A protein surface that mixes exposed hydrocarbon with charged side chains poses a double problem: a binder must cover the nonpolar patches without burying a charge that has no partner. The site considered here, on bacterial phosphoribosyl-AMP cyclohydrolase, is such a surface, comprising the N-terminus, an acid-rich helix and neighboring strands.

Target sequence: MNIDQLQFDGQGLICAVVVDDECGDVLMVAWMNRDTLTETLETGRMVYWSRSRQERWRKGDTSGDVQHVRSAALDCDGDALLFRVEQVGVACHTGERSCFHRPLAFEPVD

Starting antibody Fv: VH: EVQLVQSGAEVKKPGESLKISCKGSGYTFTRYSIGWVRQMPGKGLEWMGMIFLLLSLTYYSEKFKVQVTISADKSISTAYLQWSSLKASDTAMYYCARARIGDSFYFDYWGQGTLVTVSS VL: DIVMTQTPLSLSVTPGQPASISCRSSQSLDSSYPHSSLHWYLQKPGQSPQLLIYEISKRASGVPDRFSGSGSGTDFTLKISRVEAEDVGVYYCMQRIPSTVTFGQGTKVEIK

Backbone model:
């Protein structure tokens, strides 16, 4: 697939779902643009686009919590990416291993 | 040992299709990229495009993006360069090269080249 | 569009004498992100290109220390302190800016 065929949104961003390569836990969801995706592919380290700060950020540059890319996949529509990573340290700025550490209440329907 | 082995020389006529190959060995193929470089007779090196094997994402030089197709078959560690309709001006040597993953991008290993001759 | 301009395009050198090859980019490589850098390749007669210098000044494995690279911004130089017969070939600089790879035109080095 040509990179120009990926379904970037109206702000030039694509969703990235980031998964622990060993255990399968979802670590975080973030956004990338064309340049941060290209850098991720070239360097093997996850590089994101911060929507709130309007800037590139390479995971782990400040904290040391580096994410090493092990494998990746496109979703069926080409509008989201899945990355399997080796996570050094923790993924979440809250200090938790995963950003998905706050459960929502759920009551199953039979 | 890292090796890139390209398919053999080709003699073609204008209008014919062609697909040449570059097989990587001695490393984890899907963790790198493969670039294609053209060298016309007596001329310099021209980057045509590349494929990042992790997602099979292709990037093309603007000059070549409508002239060739870059693809790969990960199951046999092979990248391809393909023309749907060759022209005499496609006569050249074609190299594949592996790009190193790291803080900067450069080609560390090159294939032996595939000579493509297009003539009536 | 990045243009890489090499000078000279051809160089005839007496064995044992120094040689210097210039590569100038139309845009500064210092300001690019990810880290753009400048690399040098040698294509000996009848051979594939081979990596000579990477990241401006680092010699590839097996490259003799008579080869050195330097530079920054738009201006880069490859030097050969004492040219030997085995150094004959075409030298190319190469840069990468996001999504684009560009080679210089090449500098042919010959022995007088």
């Amino acid at each position: 697939m040509n990179i120009d065929q990926l379904q970037f949104d109206g702000q030039g961003l694509i969703c990235a779902v980031v998964v622990d390569d060993e255990c399968g836990d979802v670590l975080m969801v973030a956004w990338m643009n064309r340049d941060t995706l290209t850098e991720t592919l070239e360097t093997g380290r996850m590089v994101y686009w911060s929507r709130s700060r309007q800037e590139r950020w390479r995971k782990g540059d400040t904290s040391g919590d580096v994410q090493h890319v092990r494998s990746a996949a496109l979703d069926c529509d080409g509008d989201a990416l899945l990355f399997r990573v080796e996570q050094v340290g923790v993924a979440c700025h809250t200090g938790e291993r995963s950003c998905f550490h706050r459960p929502l209440a759920f009551e199953p329907v039979d | 040992e890292v090796q890139l082995v390209q398919s053999g020389a080709e003699v073609k006529k204008p209008g014919e299709s062609l697909k040449i190959s570059c097989k990587g060995s001695g490393y984890t193929f899907t963790r790198y990229s493969i670039g294609w470089v053209r060298q016309m007779p007596g001329k310099g090196l021209e980057w045509m495009g590349m494929i990042f094997l992790l997602l099979s994402l292709t990037y093309y030089s603007e000059k070549f993006k409508v002239q060739v197709t870059i693809s790969a078959d990960k199951s046999i560690s092979t990248a391809y360069l393909q023309w749907s309709s060759l022209k005499a001006s496609d006569t050249a040597m074609y190299y594949c090269a592996r790009a190193r993953i790291g803080d900067s991008f450069y080609f560390d290993y090159w294939g032996q080249g595939t000579l493509v001759t297009v003539s009536s | 569009d990045i243009v890489m301009t090499q000078t000279p395009l051809s160089l005839s050198v007496t064995p044992g004498q120094p040689a210097s090859i210039s590569c100038r980019s139309s845009q500064s490589l210092d300001s690019s992100y990810p880290h753009s850098s400048l690399h040098w390749y040698l294509q000996k007669p009848g051979q594939s290109p081979q990596l000579l210098i990477y990241e401006i000044s680092k010699r590839a494995s097996g490259v003799p220390d008579r080869f050195s690279g330097s530079g920054s911004g738009t201006d880069f130089t490859l030097k050969i302190s004492r040219v030997e017969a085995e150094d004959v070939g075409v030298y190319y600089c190469m840069q990468r800016i996001p999504s684009t790879v560009t080679f210089g035109q090449g500098t042919k080095v010959e022995i007088k």

All structures and outcomes here are computed, and none has been tested by experiment. Numbering is sequential along each chain; binder residues are marked VH or VL, and unmarked residues belong to the target.

At the start, CDR-H2 pairs its backbone with M1 and I3 and lays nonpolar side chains around L41 and A72. CDR-H3 and CDR-L3 converge on E42 in the helix.

Step 1, VH L53P + VH F105K + VL I97S, gives a large predicted loss. Of the original residues, only VH F105 makes steady contact, lying against E42. Lysine could in principle pair with that acid, yet the variant cannot be placed reliably. Losing the ring or straining CDR-H2 with proline may be responsible. The starting design remains the current lead.

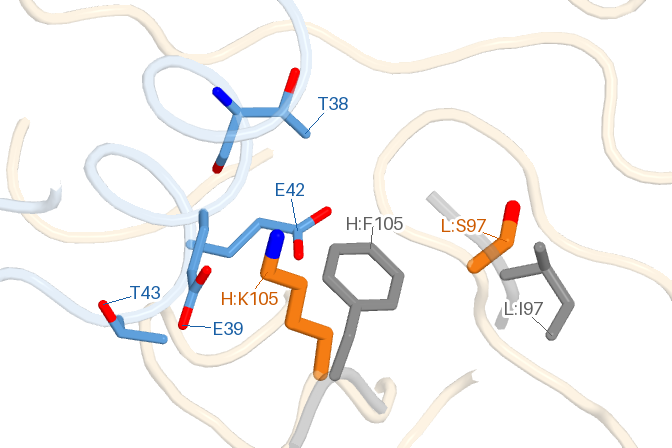
VH F105K + VL I97S overlaid on the earlier pose near T38, E39, E42 and T43, with old side chains gray, new ones orange and target residues blue. In every panel, a dashed line is a polar contact in that particular model; only those that persist from model to model count as bonds in the text.

Step 2, VL Y33Q + VL R96H, brings a predicted gain and becomes the current lead. In CDR-L3, histidine replaces arginine's salt bridge to E42 with a hydrogen bond, while VL H35 newly packs against and hydrogen-bonds to the same glutamate. The CDR-L1 substitution gives up only a glancing contact with E39. Compact polar partners appear to suit E42, though neither substitution can be credited alone.

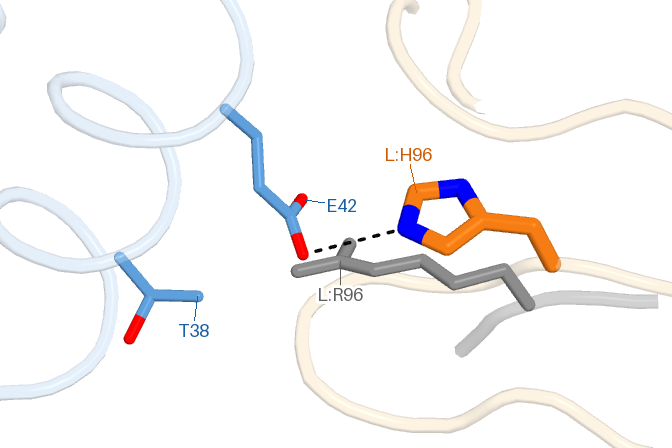
VL R96H beside T38 and E42.

Step 3 applies VH S104D + VL Q33Y + VL P98L, for a predicted gain. The restored tyrosine now rests on D35 and hydrogen-bonds to it. Leucine reaches along D35, T38 and E39, where proline only grazed the helix. VH position 104 has no steady contact either way, so broader coverage of the helix is the likely explanation. All three substitutions carry forward.

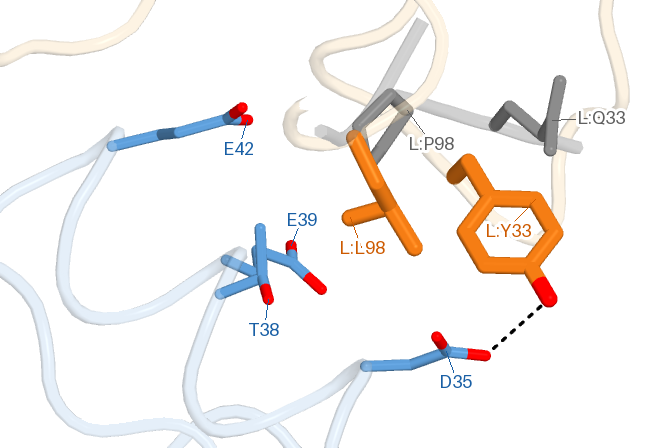
VL P98L + VL Q33Y with D35, T38, E39 and E42.

In step 4, VH T58I + VL H96Y causes a large predicted loss, leaving no dependable model of the complex. VH T58 pairs its backbone with M1 and I3 and adds a side-chain hydrogen bond to the M1 backbone. Isoleucine lacks the necessary hydroxyl, and tyrosine may be too bulky for histidine's place beside E42.

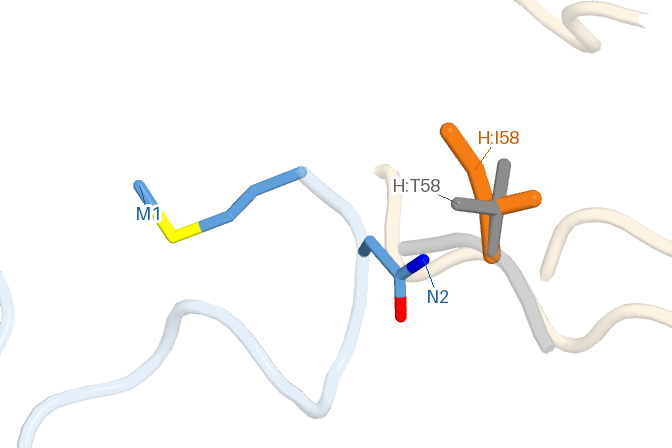
VH T58I beside M1 and N2.

Step 5, VH F52R + VH G102K + VL S32W, is a large predicted loss, with the binding geometry uncertain. Arginine puts charge where phenylalanine covered L41 and E42, and lysine adds bulk where glycine's backbone bonded to that of E42. Either could be disruptive. VL S32 had no steady contact to lose.

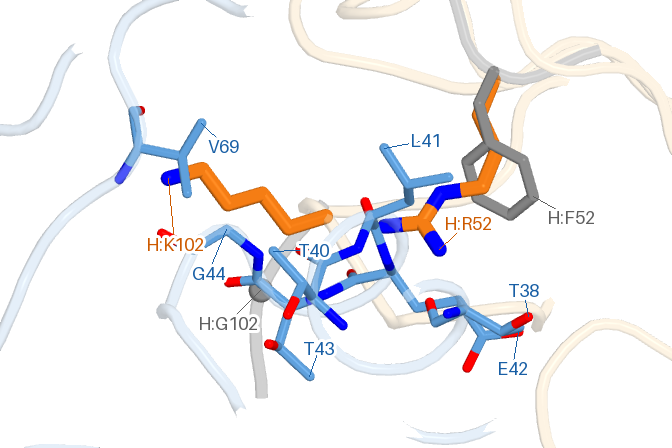
VH F52R + VH G102K overlaid on the earlier pose, near target residues including L41, E42 and T43.

With VH T58F + VL H96N, step 6 suffers a large predicted loss and yields no reliable pose. The hydroxyl facing M1 is again removed, and asparagine may not reproduce histidine's packing and hydrogen bond with E42. Because the same two positions change together as in step 4, their effects cannot be separated.

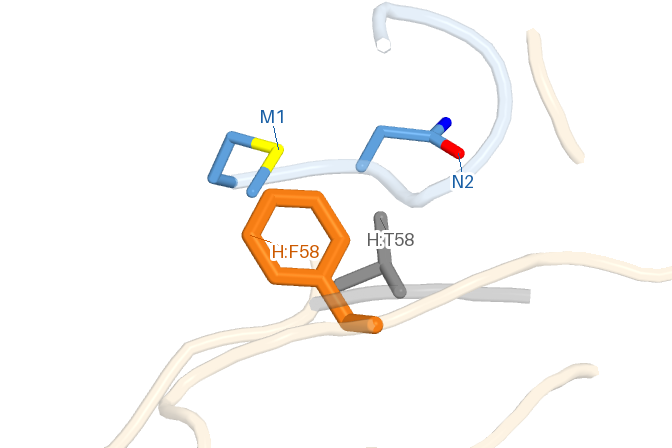
VH T58F beside M1 and N2.

Step 7, VH L54E + VH G102N, produces a predicted loss. Leucine lay across V69, S71 and A72 on a strand; glutamate loses V69 and probably pays to shed water from its charge. In CDR-H3, asparagine forfeits the backbone bond to E42. Some CDR-L3 packing on the helix also disappears.

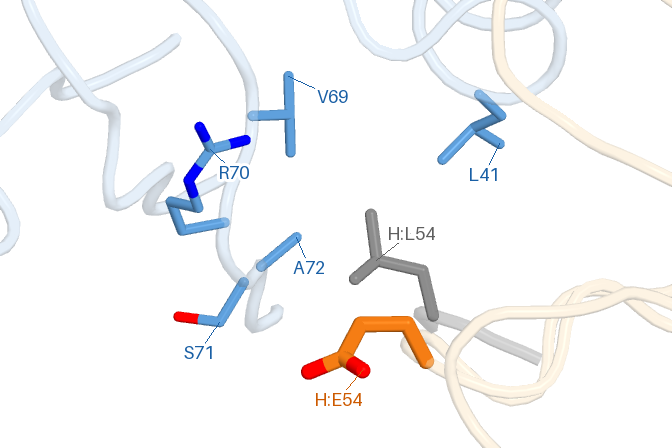
VH L54E near L41, V69, R70, S71 and A72.

Step 8 tests VH Y59M + VL L98R, and the predicted loss is large. Methionine still touches I3 and T38 but lacks tyrosine's hydrogen bond to T38. Arginine trades leucine's broad helix contact for a salt bridge with D35. Elsewhere, VH T58 loses its side-chain bond to M1 and VL H96 its packing on E42. One new ion pair apparently cannot repay all this.

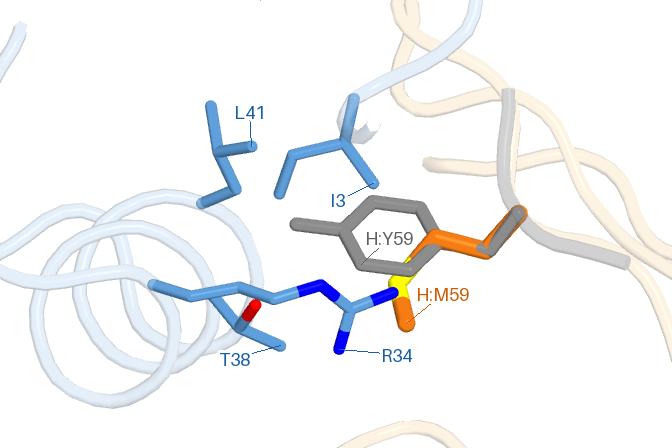
VH Y59M with I3, R34, T38 and L41.

In step 9, VH L54I + VH L57F leads to a predicted loss. Phenylalanine keeps the contacts with M1, I3 and L6 and adds L37 and L41, but isoleucine, branched nearer the backbone, only brushes the strand. VH L55, VH T58 and VH F105 each lose a contact, although VH D103 gains a salt bridge to R58. Both substitutions are nonpolar, which suggests that shape matters as well as hydrophobicity.

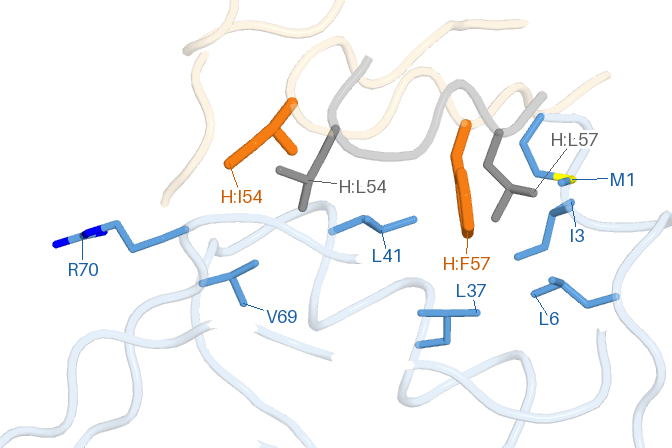
VH L57F + VH L54I with M1, I3, L6, L37, L41, V69 and R70.

Step 10, VH G102S, leaves the prediction essentially unchanged. Serine preserves the backbone bond to E42, so that bond does not strictly require glycine. The salt bridge from VH D103 to R58 appears here too. The current lead is still the design from step 3.

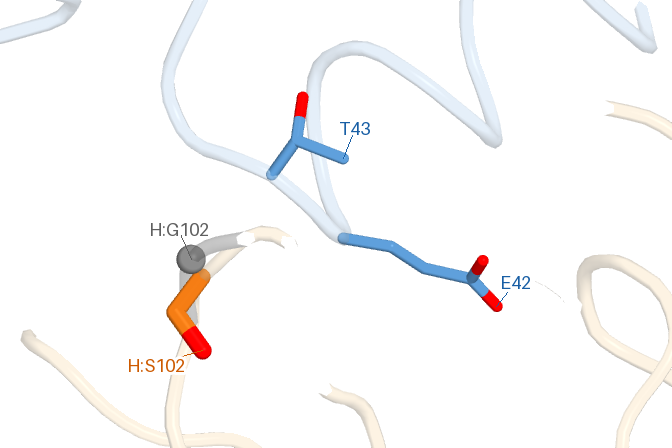
VH G102S beside E42 and T43.

Step 11, VL Y33L + VL P34R, is predicted to be about neutral and is not kept. Leucine abandons tyrosine's contacts with D35, and arginine exchanges proline's packing on R56 for a position near the like charge of R58. Both look unfavorable, so the contacts do not explain this tolerance in CDR-L1.

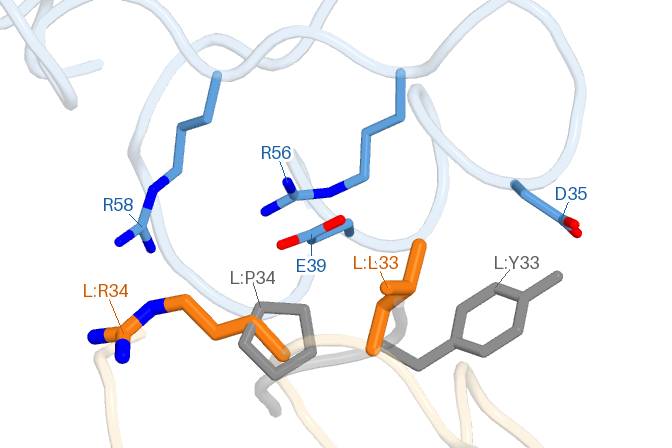
VL P34R + VL Y33L with D35, E39, R56 and R58.

Step 12 makes the reversion VL L98P, at a predicted loss. Packing along D35, T38 and E39 shrinks to faint contact with T38 and E42, and a salt bridge from VH K65 to D4 also goes. This single substitution isolates the leucine's value, which probably lies in its reach along the helix.

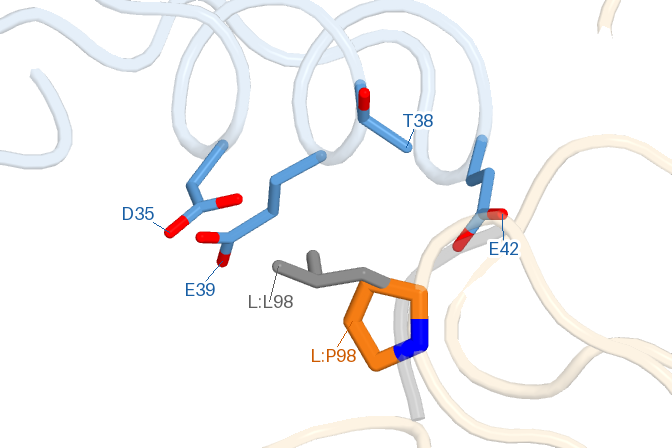
VL L98P with D35, T38, E39 and E42.

Step 13, VH D108E, yields a predicted gain and becomes the current lead. Neither acid makes steady target contact from this CDR-H3 position. VH D103 gains its salt bridge to R58, perhaps through a shift in the loop. That bridge also formed in steps 9 and 10 without a gain, so it is an incomplete explanation.

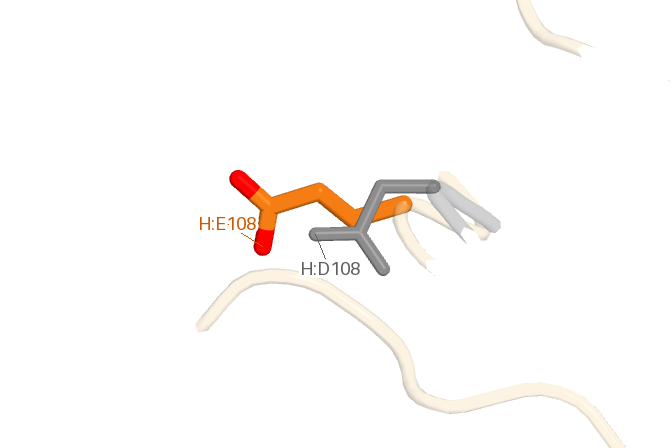
VH D108E, with no target residue close enough to draw.

In step 14, VH F52R + VH L57G + VH F105H incurs a large predicted loss, and no trustworthy pose emerges. Glycine removes the side chain covering M1, I3 and L6, while more polar groups replace the two phenyl rings around L41 and E42. Together they probably strip away too much nonpolar contact.

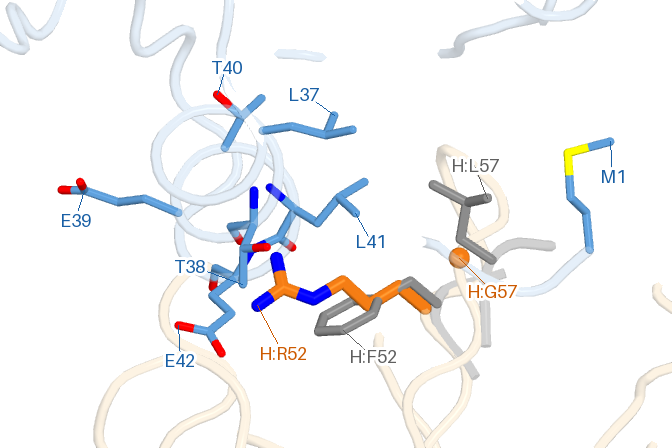
VH L57G + VH F52R overlaid on the earlier pose, near M1 and L37 through E42.

Step 15, VH G102A + VH D103K, results in a large predicted loss. The backbone bond to E42 and the salt bridge to R58 both vanish, and VL H35 loses its packing on E39 and T43. Since serine was tolerated at VH position 102, charge reversal near R58 is the likelier cause, though alanine may contribute.

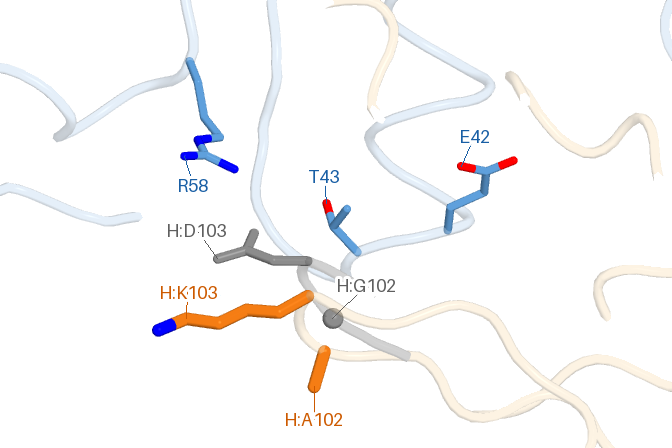
VH G102A + VH D103K with E42, T43 and R58.

Step 16 combines VH T58I + VH I101N and shows a large predicted loss, with no reliable placement on the target. Isoleucine removes the hydroxyl that bonds to the backbone of M1 and N2, and asparagine puts an amide where hydrocarbon lay against E42 and T43. Two separate anchors may be weakened at once.

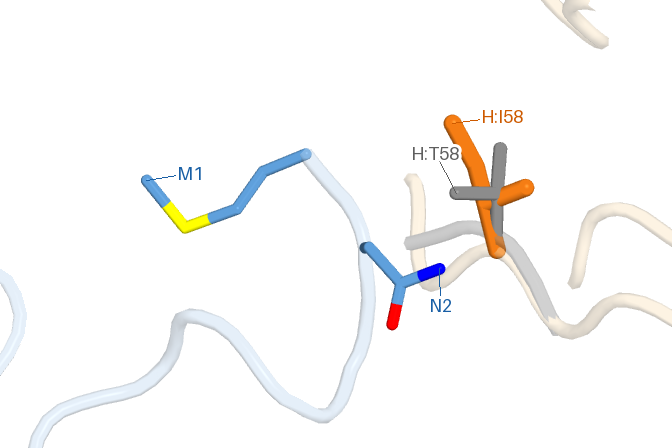
VH T58I overlaid on the earlier pose beside M1 and N2.

The best design overall is that of step 13, a large predicted gain over the start. It carries VH S104D + VH D108E + VL R96H + VL P98L, with VL position 33 back at its original tyrosine.

Final sequence: VH: EVQLVQSGAEVKKPGESLKISCKGSGYTFTRYSIGWVRQMPGKGLEWMGMIFLLLSLTYYSEKFKVQVTISADKSISTAYLQWSSLKASDTAMYYCARARIGDDFYFEYWGQGTLVTVSS VL: DIVMTQTPLSLSVTPGQPASISCRSSQSLDSSYPHSSLHWYLQKPGQSPQLLIYEISKRASGVPDRFSGSGSGTDFTLKISRVEAEDVGVYYCMQHILSTVTFGQGTKVEIK

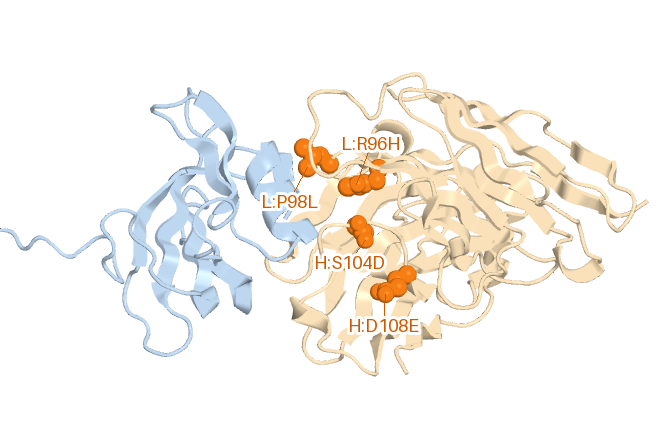
The final complex, with the target pale blue, the binder pale orange and side chains that differ from the start as orange spheres.

Against this target, the predictions favor a closely fitted, mostly nonpolar CDR-H2: VH F52 over L41, VH L54 and VH L55 along the strand around A72, and VH L57 against the N-terminus. Hydroxyls at VH T58 and VH Y59 add hydrogen bonds to the N-terminal backbone and T38. These preferences are inferred from contacts and combined substitutions.

On the acidic helix, the best-supported choice is leucine at VL position 98. Around E42, the models favor histidine at VL position 96, nonpolar cover from VH I101 and VH F105, and glycine or serine at VH position 102 to keep the backbone bond. An acid at VH position 103 suits R58, while VL positions 33 and 34 appear more permissive. The predictions argue against putting charge into the nonpolar contacts, removing the anchoring hydroxyls, or giving up close packing for a salt bridge simply because the helix is acidic.